Student: The target is a G-D-S-L family lipolytic protein from Flavobacteriaceae: MKKSLLFLCLLAVQLISAQQQHPFQEEVNTIVKRYDSIWTPDLPTVVFTGSSSIRLWKELPELFPQYQVVNSGFGGSMTADLSHFSQDLISRYQPKKVIIYEGDNDLNDNIKPKIIRRQMQQLIASIQKEHDSVQVLLIAAKPSPSRWHLKNRFKRLNRKFKRLCKRDTQLTYVNIWDPMIREDSQVRADIFLEDGLHMTDEGYQIWYDVLKNHLH

The starting minibinder is: MERRRRRLERFERSRARLEAELTPSERRRFEEELREARRRYGRSRRGPPDDDESEAEFEFKQAADFLA

Here is the predicted structure of the unmutated complex.
Amino acid sequence: MKKSLLFLCLLAVQLISAQQQHPFQEEVNTIVKRYDSIWTPDLPTVVFTGSSSIRLWKELPELFPQYQVVNSGFGGSMTADLSHFSQDLISRYQPKKVIIYEGDNDLNDNIKPKIIRRQMQQLIASIQKEHDSVQVLLIAAKPSPSRWHLKNRFKRLNRKFKRLCKRDTQLTYVNIWDPMIREDSQVRADIFLEDGLHMTDEGYQIWYDVLKNHLH
Amino acid sequence: MERRRRRLERFERSRARLEAELTPSERRRFEEELREARRRYGRSRRGPPDDDESEAEFEFKQAADFLA
């Protein structure tokens, strides 16, 4: 009886521990702590959020000085992860505009474009419910050399994102795809680091040139 | 030979740049993925390495693949 009770208690502790922490909880807590000390409701806020391409974009505050920029990107995230943390990473900051980059890692994890679009639509609806006048910019999933074997799934996802944005005047589709490919329809390798996945400063310049028309 | 040496130098600069930007949680996941790539060399999701790619390049690319 004592050994059986100890085993049941250990199993219960393991189940409780597994339920208490999302894999990204610590990263999200760090982001929240960073902005709790500096964010103010008195300034117009733009939230840039999503996965590593957003997190690594360090120049964002200097590029858009007319806004209080919150960068709540978190590396390795997928659309469902962002949806799980949307209160802490987005709605907390009362944004006028939200720029979202997700779907890249989702496709690499073999999640179907139809599912990703549905998850993105639900995420956007939850943001709009909290901030009914918010503008949402949805960045196309980028072409990269390391993921070029998935290009047809990327194109399908981007068509679904474009269609989603066309149906709602609060949504804007940000087409970084076309300027990131060559005239022969191949991926531009020269705007990526040697791993073929992470962008150089020149790659981010392309993203800025497209985005500035929507944020200035 | 000179082309291969220059390729290795560019790779090492790119690797160093990315590794310097990893958060603690990203680094923990990167190290886990690196161990997996070493254990399963040649059986990664991306298939076998290309002809010019060193084992270290292959393993790093596989380990960093979650970051986008």

All structures and binding outcomes here are computational predictions, and none has been measured.

The first step is F11A. In the binder's first helix, Phe11 just grazes target Glu194. Does this mutation reduce affinity?

Tutor: Yes, predicted affinity falls sharply, and no reliable bound arrangement emerges. So slight a contact hardly explains that, though the ring may help hold the binder's own helices together. The starting design remains the running best.

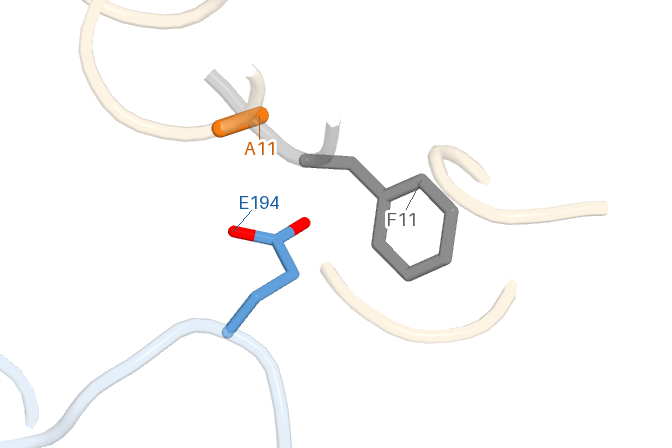
F11A is shown beside target Glu194, with the old side chain gray, the new one orange and target residues blue. Throughout, dashed lines are the polar contacts of just the one model drawn; the description keeps to bonds found in a majority of the models.

Student: The binder's terminal Ala68 rests against target Asp104 and Leu197, and its backbone hydrogen-bonds to Ser51, Ser52, Ser53 and Asn105. If we make A68Y, do we lose affinity?

Tutor: Yes, computed affinity drops steeply, leaving no convincing placement. The chain end probably sits in a tight pocket, where a bulky tyrosine would push the backbone away from its partners.

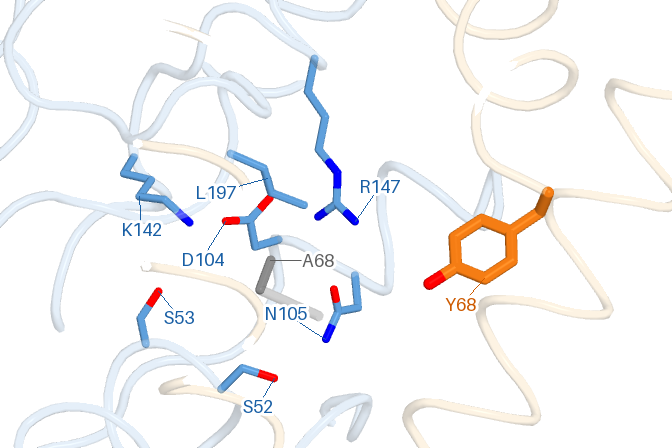
A68Y is laid onto the earlier pose, among target residues including Ser52, Asp104, Asn105 and Leu197.

Student: Binder Glu26, in the second helix, forms a salt bridge with target Arg55 and hydrogen-bonds to the Gly75 backbone, but lies near the like-charged target Glu27. Summarise the consequence of E26Q.

Tutor: Greatly reduced binding is predicted, with no dependable complex. Glutamine removes the repulsion, but losing the charge that pairs with Arg55 apparently costs more.

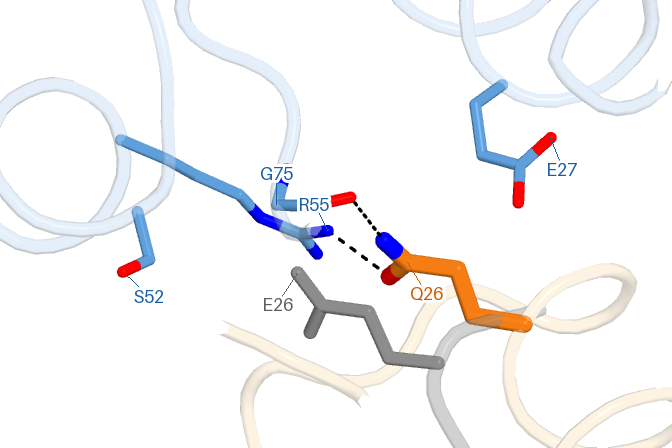
E26Q appears with target Glu27, Ser52, Arg55 and Gly75.

Student: Leu22, in the loop after the binder's first helix, only brushes target Arg55. Is it true that L22E would leave binding unaffected?

Tutor: No, binding is expected to drop a long way, and the binder's position becomes uncertain. Although glutamate could in principle pair with arginine, the leucine may be needed to shape this turn.

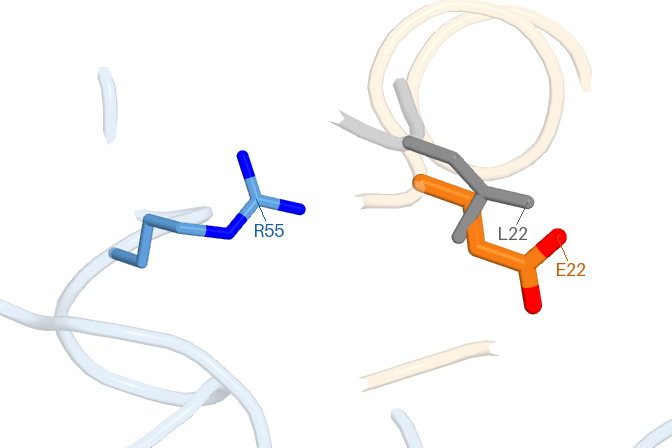
L22E is drawn next to target Arg55.

Student: Leu18, in the binder's first helix, leans on target His198. Is L18K predicted to strengthen or weaken binding?

Tutor: To weaken it greatly, with no clear docking. Leucine offers the histidine ring a nonpolar surface, and a charged side chain is probably costly to shield from water there.

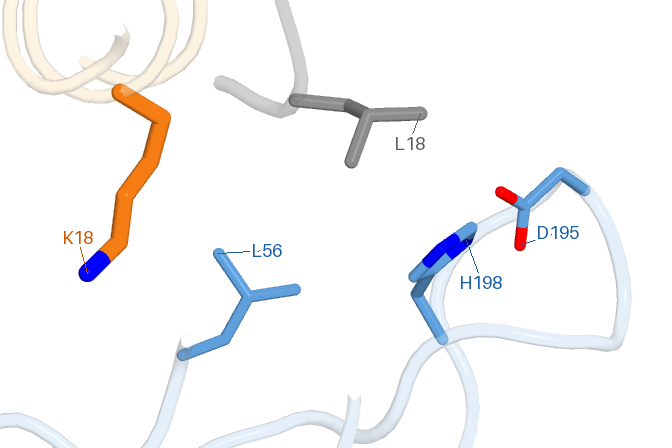
L18K is overlaid on the earlier pose near target Leu56, Asp195 and His198.

Student: Back at binder Leu22, with its light touch on target Arg55, could L22W give a tighter hold?

Tutor: No, the modelled hold is far looser, and no trustworthy contacts emerge. Since both an acid and a large aromatic fare badly, leucine's particular size and shape may matter within the binder.

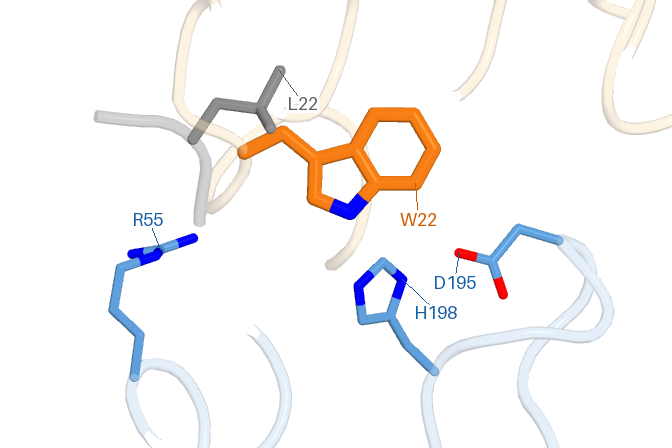
L22W is shown with target Arg55, Asp195 and His198.

Student: Ser14, in the binder's first helix, sits against target Glu194 and hydrogen-bonds to its backbone. Does S14A reduce affinity?

Tutor: Yes, predicted affinity decreases markedly, and the complex is poorly defined. Alanine lacks only the hydroxyl, so that group's bonding or close fit seems important in this design.

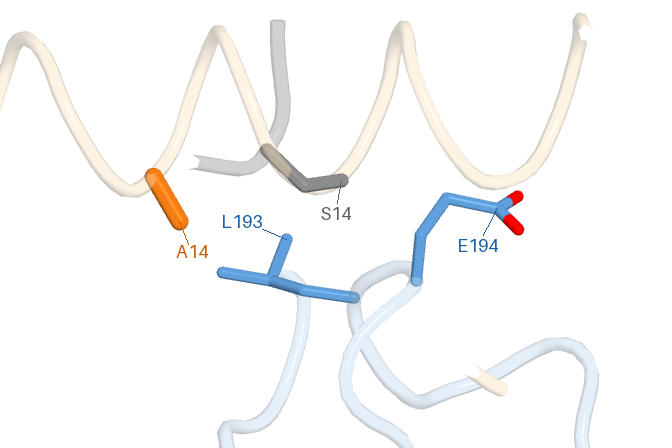
S14A is placed on the earlier pose beside target Leu193 and Glu194.

Student: Leu67, in the binder's third helix, nestles against target Ser52, Gly75 and His198, and its backbone hydrogen-bonds to that histidine. If we make L67K, do we lose affinity?

Tutor: Yes, a large loss is predicted, with no settled binding mode. Lysine probably brings charge into a snug spot, which could also dislodge the binder's neighbouring Ala68.

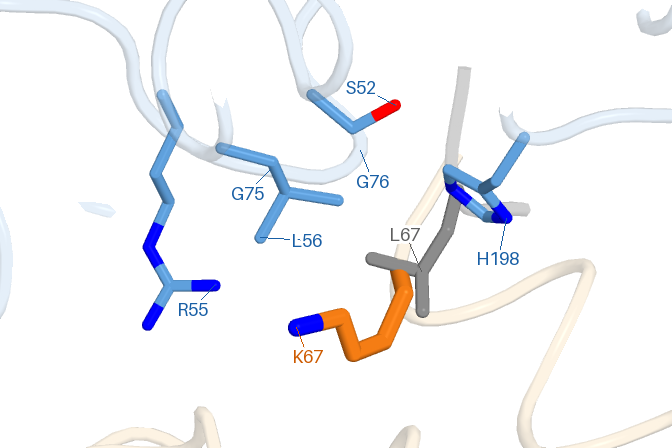
L67K appears among target Ser52, Arg55, Leu56, Gly75, Gly76 and His198.

Student: Next door, binder Phe66 hydrogen-bonds through its backbone to target Asn105. Summarise what F66Y does to binding.

Tutor: Much reduced binding in the prediction, without a credible placement. The contacts don't explain this, since tyrosine could make the same backbone bond.

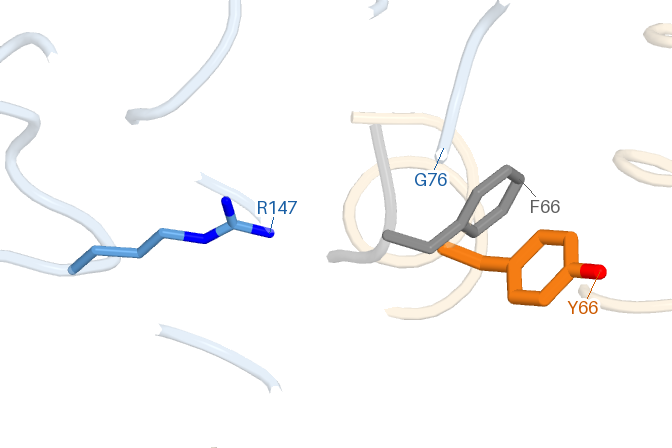
F66Y is drawn with target Gly76 and Arg147.

Student: E26D keeps the charge that binder Glu26 presents to target Arg55. Would it leave binding unaffected?

Tutor: No, computed binding drops heavily, and the docking is unresolved. Aspartate is one carbon shorter. Taken with E26Q, this suggests that the position needs both negative charge and glutamate's reach.

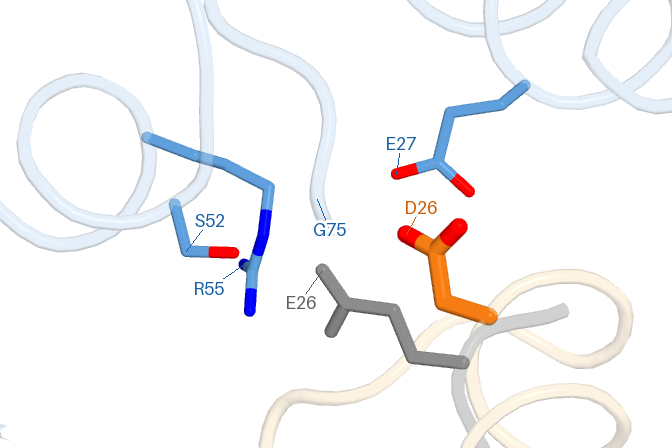
E26D is superimposed on the earlier pose with target Glu27, Ser52, Arg55 and Gly75.

Student: Glu32, in the binder's second helix, has no lasting contact with the target. Is E32R predicted to strengthen or weaken binding?

Tutor: To strengthen it, so E32R is carried forward in the running best. Arg32 has no persistent target partner either, so direct contacts don't explain the gain. Reversing the charge might steady the helix, or suit the acidic patch around target Glu26 and Glu27 from a distance.

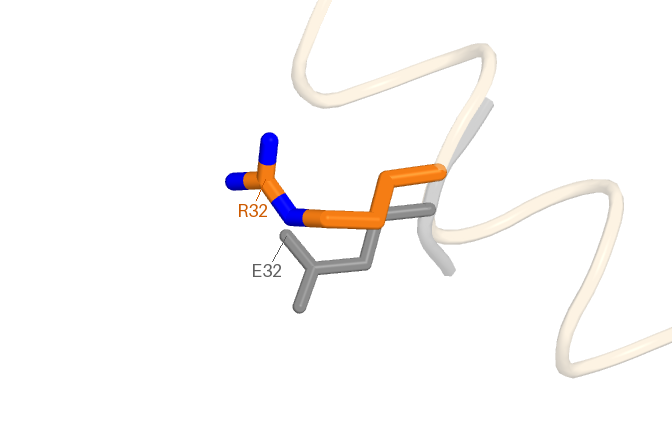
E32R is shown alone, with no target residue close enough to draw.

Student: Binder Glu21, in the first helix, forms a salt bridge with target Lys58, touches Leu56 and hydrogen-bonds through its backbone to Arg55. Could adding E21L tighten the hold?

Tutor: No, the predicted hold is much looser than the running best's, with no reliable fit. Leucine might suit Leu56, but it cannot pair with Lys58, which is probably the greater need.

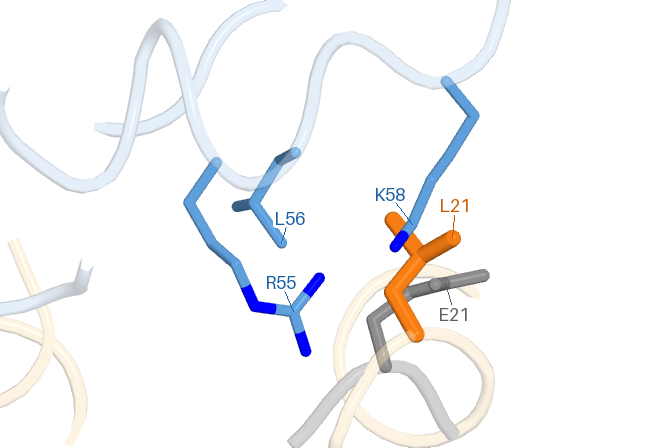
E21L appears beside target Arg55, Leu56 and Lys58.

Student: Binder Phe11 only skims target Glu194, and F11L keeps a sizeable hydrophobic side chain there. Does it reduce affinity?

Tutor: Yes, modelled affinity is far lower, and the binder finds no definite position. Neither alanine nor leucine substitutes, which hints that the aromatic ring has a structural role.

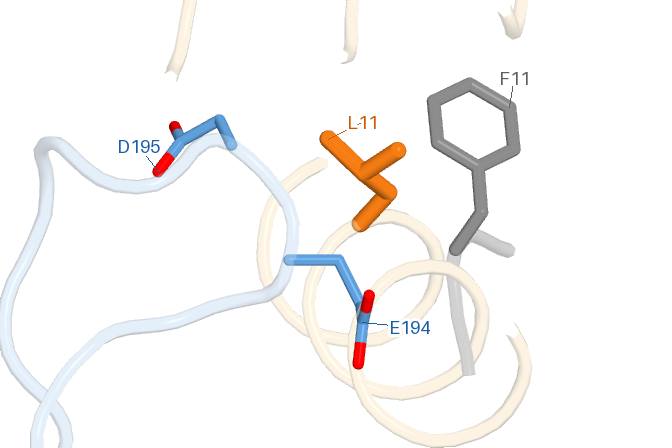
F11L is laid over the earlier pose near target Glu194 and Asp195.

Student: Ser25, early in the binder's second helix, hydrogen-bonds to target Glu27. If we make S25K, do we lose affinity?

Tutor: Yes, predicted affinity falls a great deal, with no convincing complex. Lysine looks complementary to an acid, but it may be too long to replace serine's close hydrogen bond.

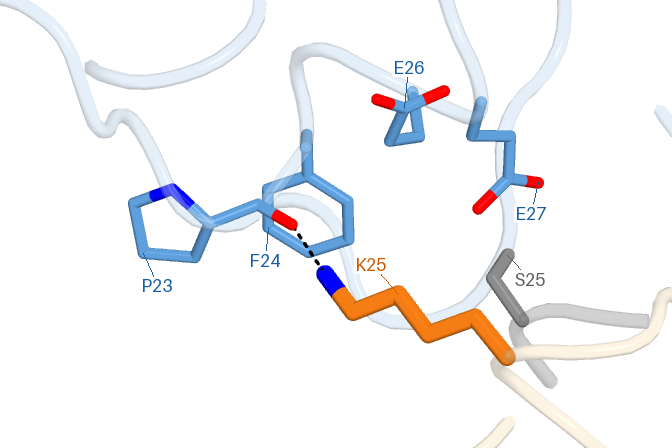
S25K is shown with target Pro23, Phe24, Glu26 and Glu27.

Student: Return to binder Leu18, lying against target His198. Summarise the consequence of L18R.

Tutor: Strongly reduced binding is expected, and the bound geometry is uncertain. Arginine fares like lysine, supporting the idea that this site prefers a compact nonpolar group to a long, positive one.

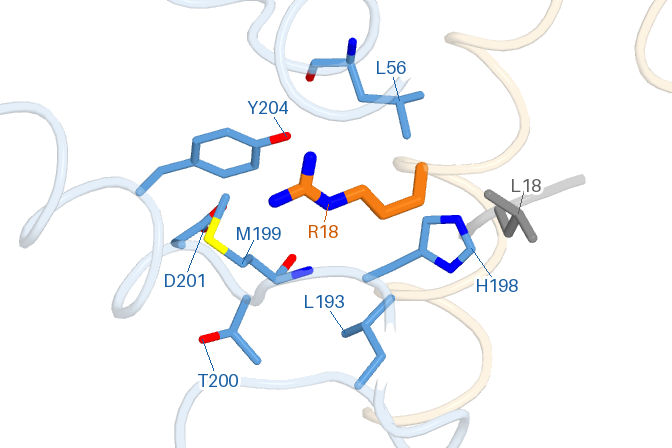
L18R is set onto the earlier pose among target residues including Leu56, Leu193, His198 and Asp201.

Student: Thr23, in the binder's loop, hydrogen-bonds to target Glu27 and presses against both it and Arg55. Is it true that the similarly shaped valine of T23V would leave binding unaffected?

Tutor: No, predicted binding drops substantially. The binder still docks, but Val23 makes only glancing contact with those residues. A methyl in place of the hydroxyl cannot make the hydrogen bond, which probably holds the loop close.

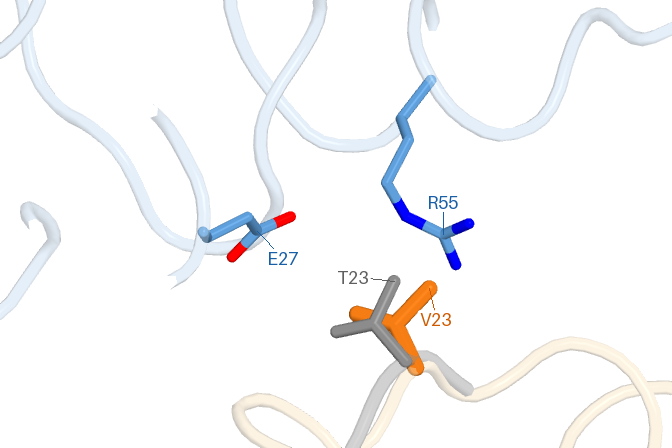
T23V is drawn beside target Glu27 and Arg55.

Student: Phe60, in the binder's third helix, scarcely reaches target Asp195. Is F60L predicted to strengthen or weaken binding?

Tutor: To strengthen it greatly, and it joins E32R in the running best. Leu60 fits against target Glu194 and Asp195. Binder Phe11 now settles onto Glu194, and binder Ser25 gains packing and a hydrogen bond with target Glu26.

In exchange, binder Ser14 loses its bond to the Glu194 backbone, and binder Thr23 loses its packing on target Glu27 and Arg55. The smaller side chain may let the whole binder reseat more comfortably.

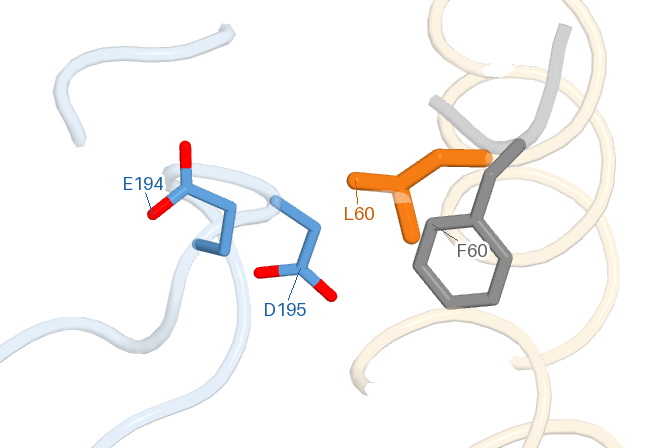
F60L appears with target Glu194 and Asp195.

Student: Which design comes out best overall?

Tutor: E32R/F60L, which is predicted to bind far better than the start and has a confidently modelled interface. Its sequence is: MERRRRRLERFERSRARLEAELTPSERRRFERELREARRRYGRSRRGPPDDDESEAEFELKQAADFLA

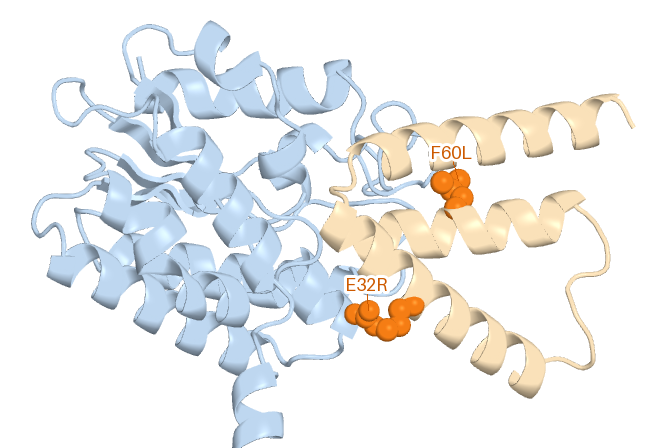
The whole final complex shows the target in pale blue and the binder in pale orange, with the changed side chains, Arg32 and Leu60, as orange spheres.

Student: What does this target want from a binder?

Tutor: The predictions favor a small terminal residue, Ala68, whose backbone can reach target Ser51, Ser52 and Asn105, with Phe66 and Leu67 kept just before it. They also favor nonpolar packing along the target's loop from Glu194 to His198: binder Leu18 on His198, Phe11 on Glu194, and leucine rather than phenylalanine at position 60.

The polar contacts seem to need a precise fit. Binder Glu21 and Glu26 pair with target Lys58 and Arg55 respectively, while the short hydroxyl side chains of binder Thr23 and Ser25 meet the target's acidic Glu26 and Glu27 patch. The final model also has salt bridges from binder Arg10, Arg28, Arg29 and Asp65 to target Glu194, Glu26, Glu27 and Arg147, in that order, though no step tests them. Away from direct contact, arginine is favored over glutamate at binder position 32.

In the binder, the predictions argue against tyrosine at 66 or 68, positive charge at 18, 25 or 67, removing the hydroxyl at 14 or 23, losing the acid at 21, and shortening or neutralising Glu26. They also favor leaving Phe11 and Leu22 alone: both start with as faint a target contact as Phe60, yet neither tolerates the replacements tried.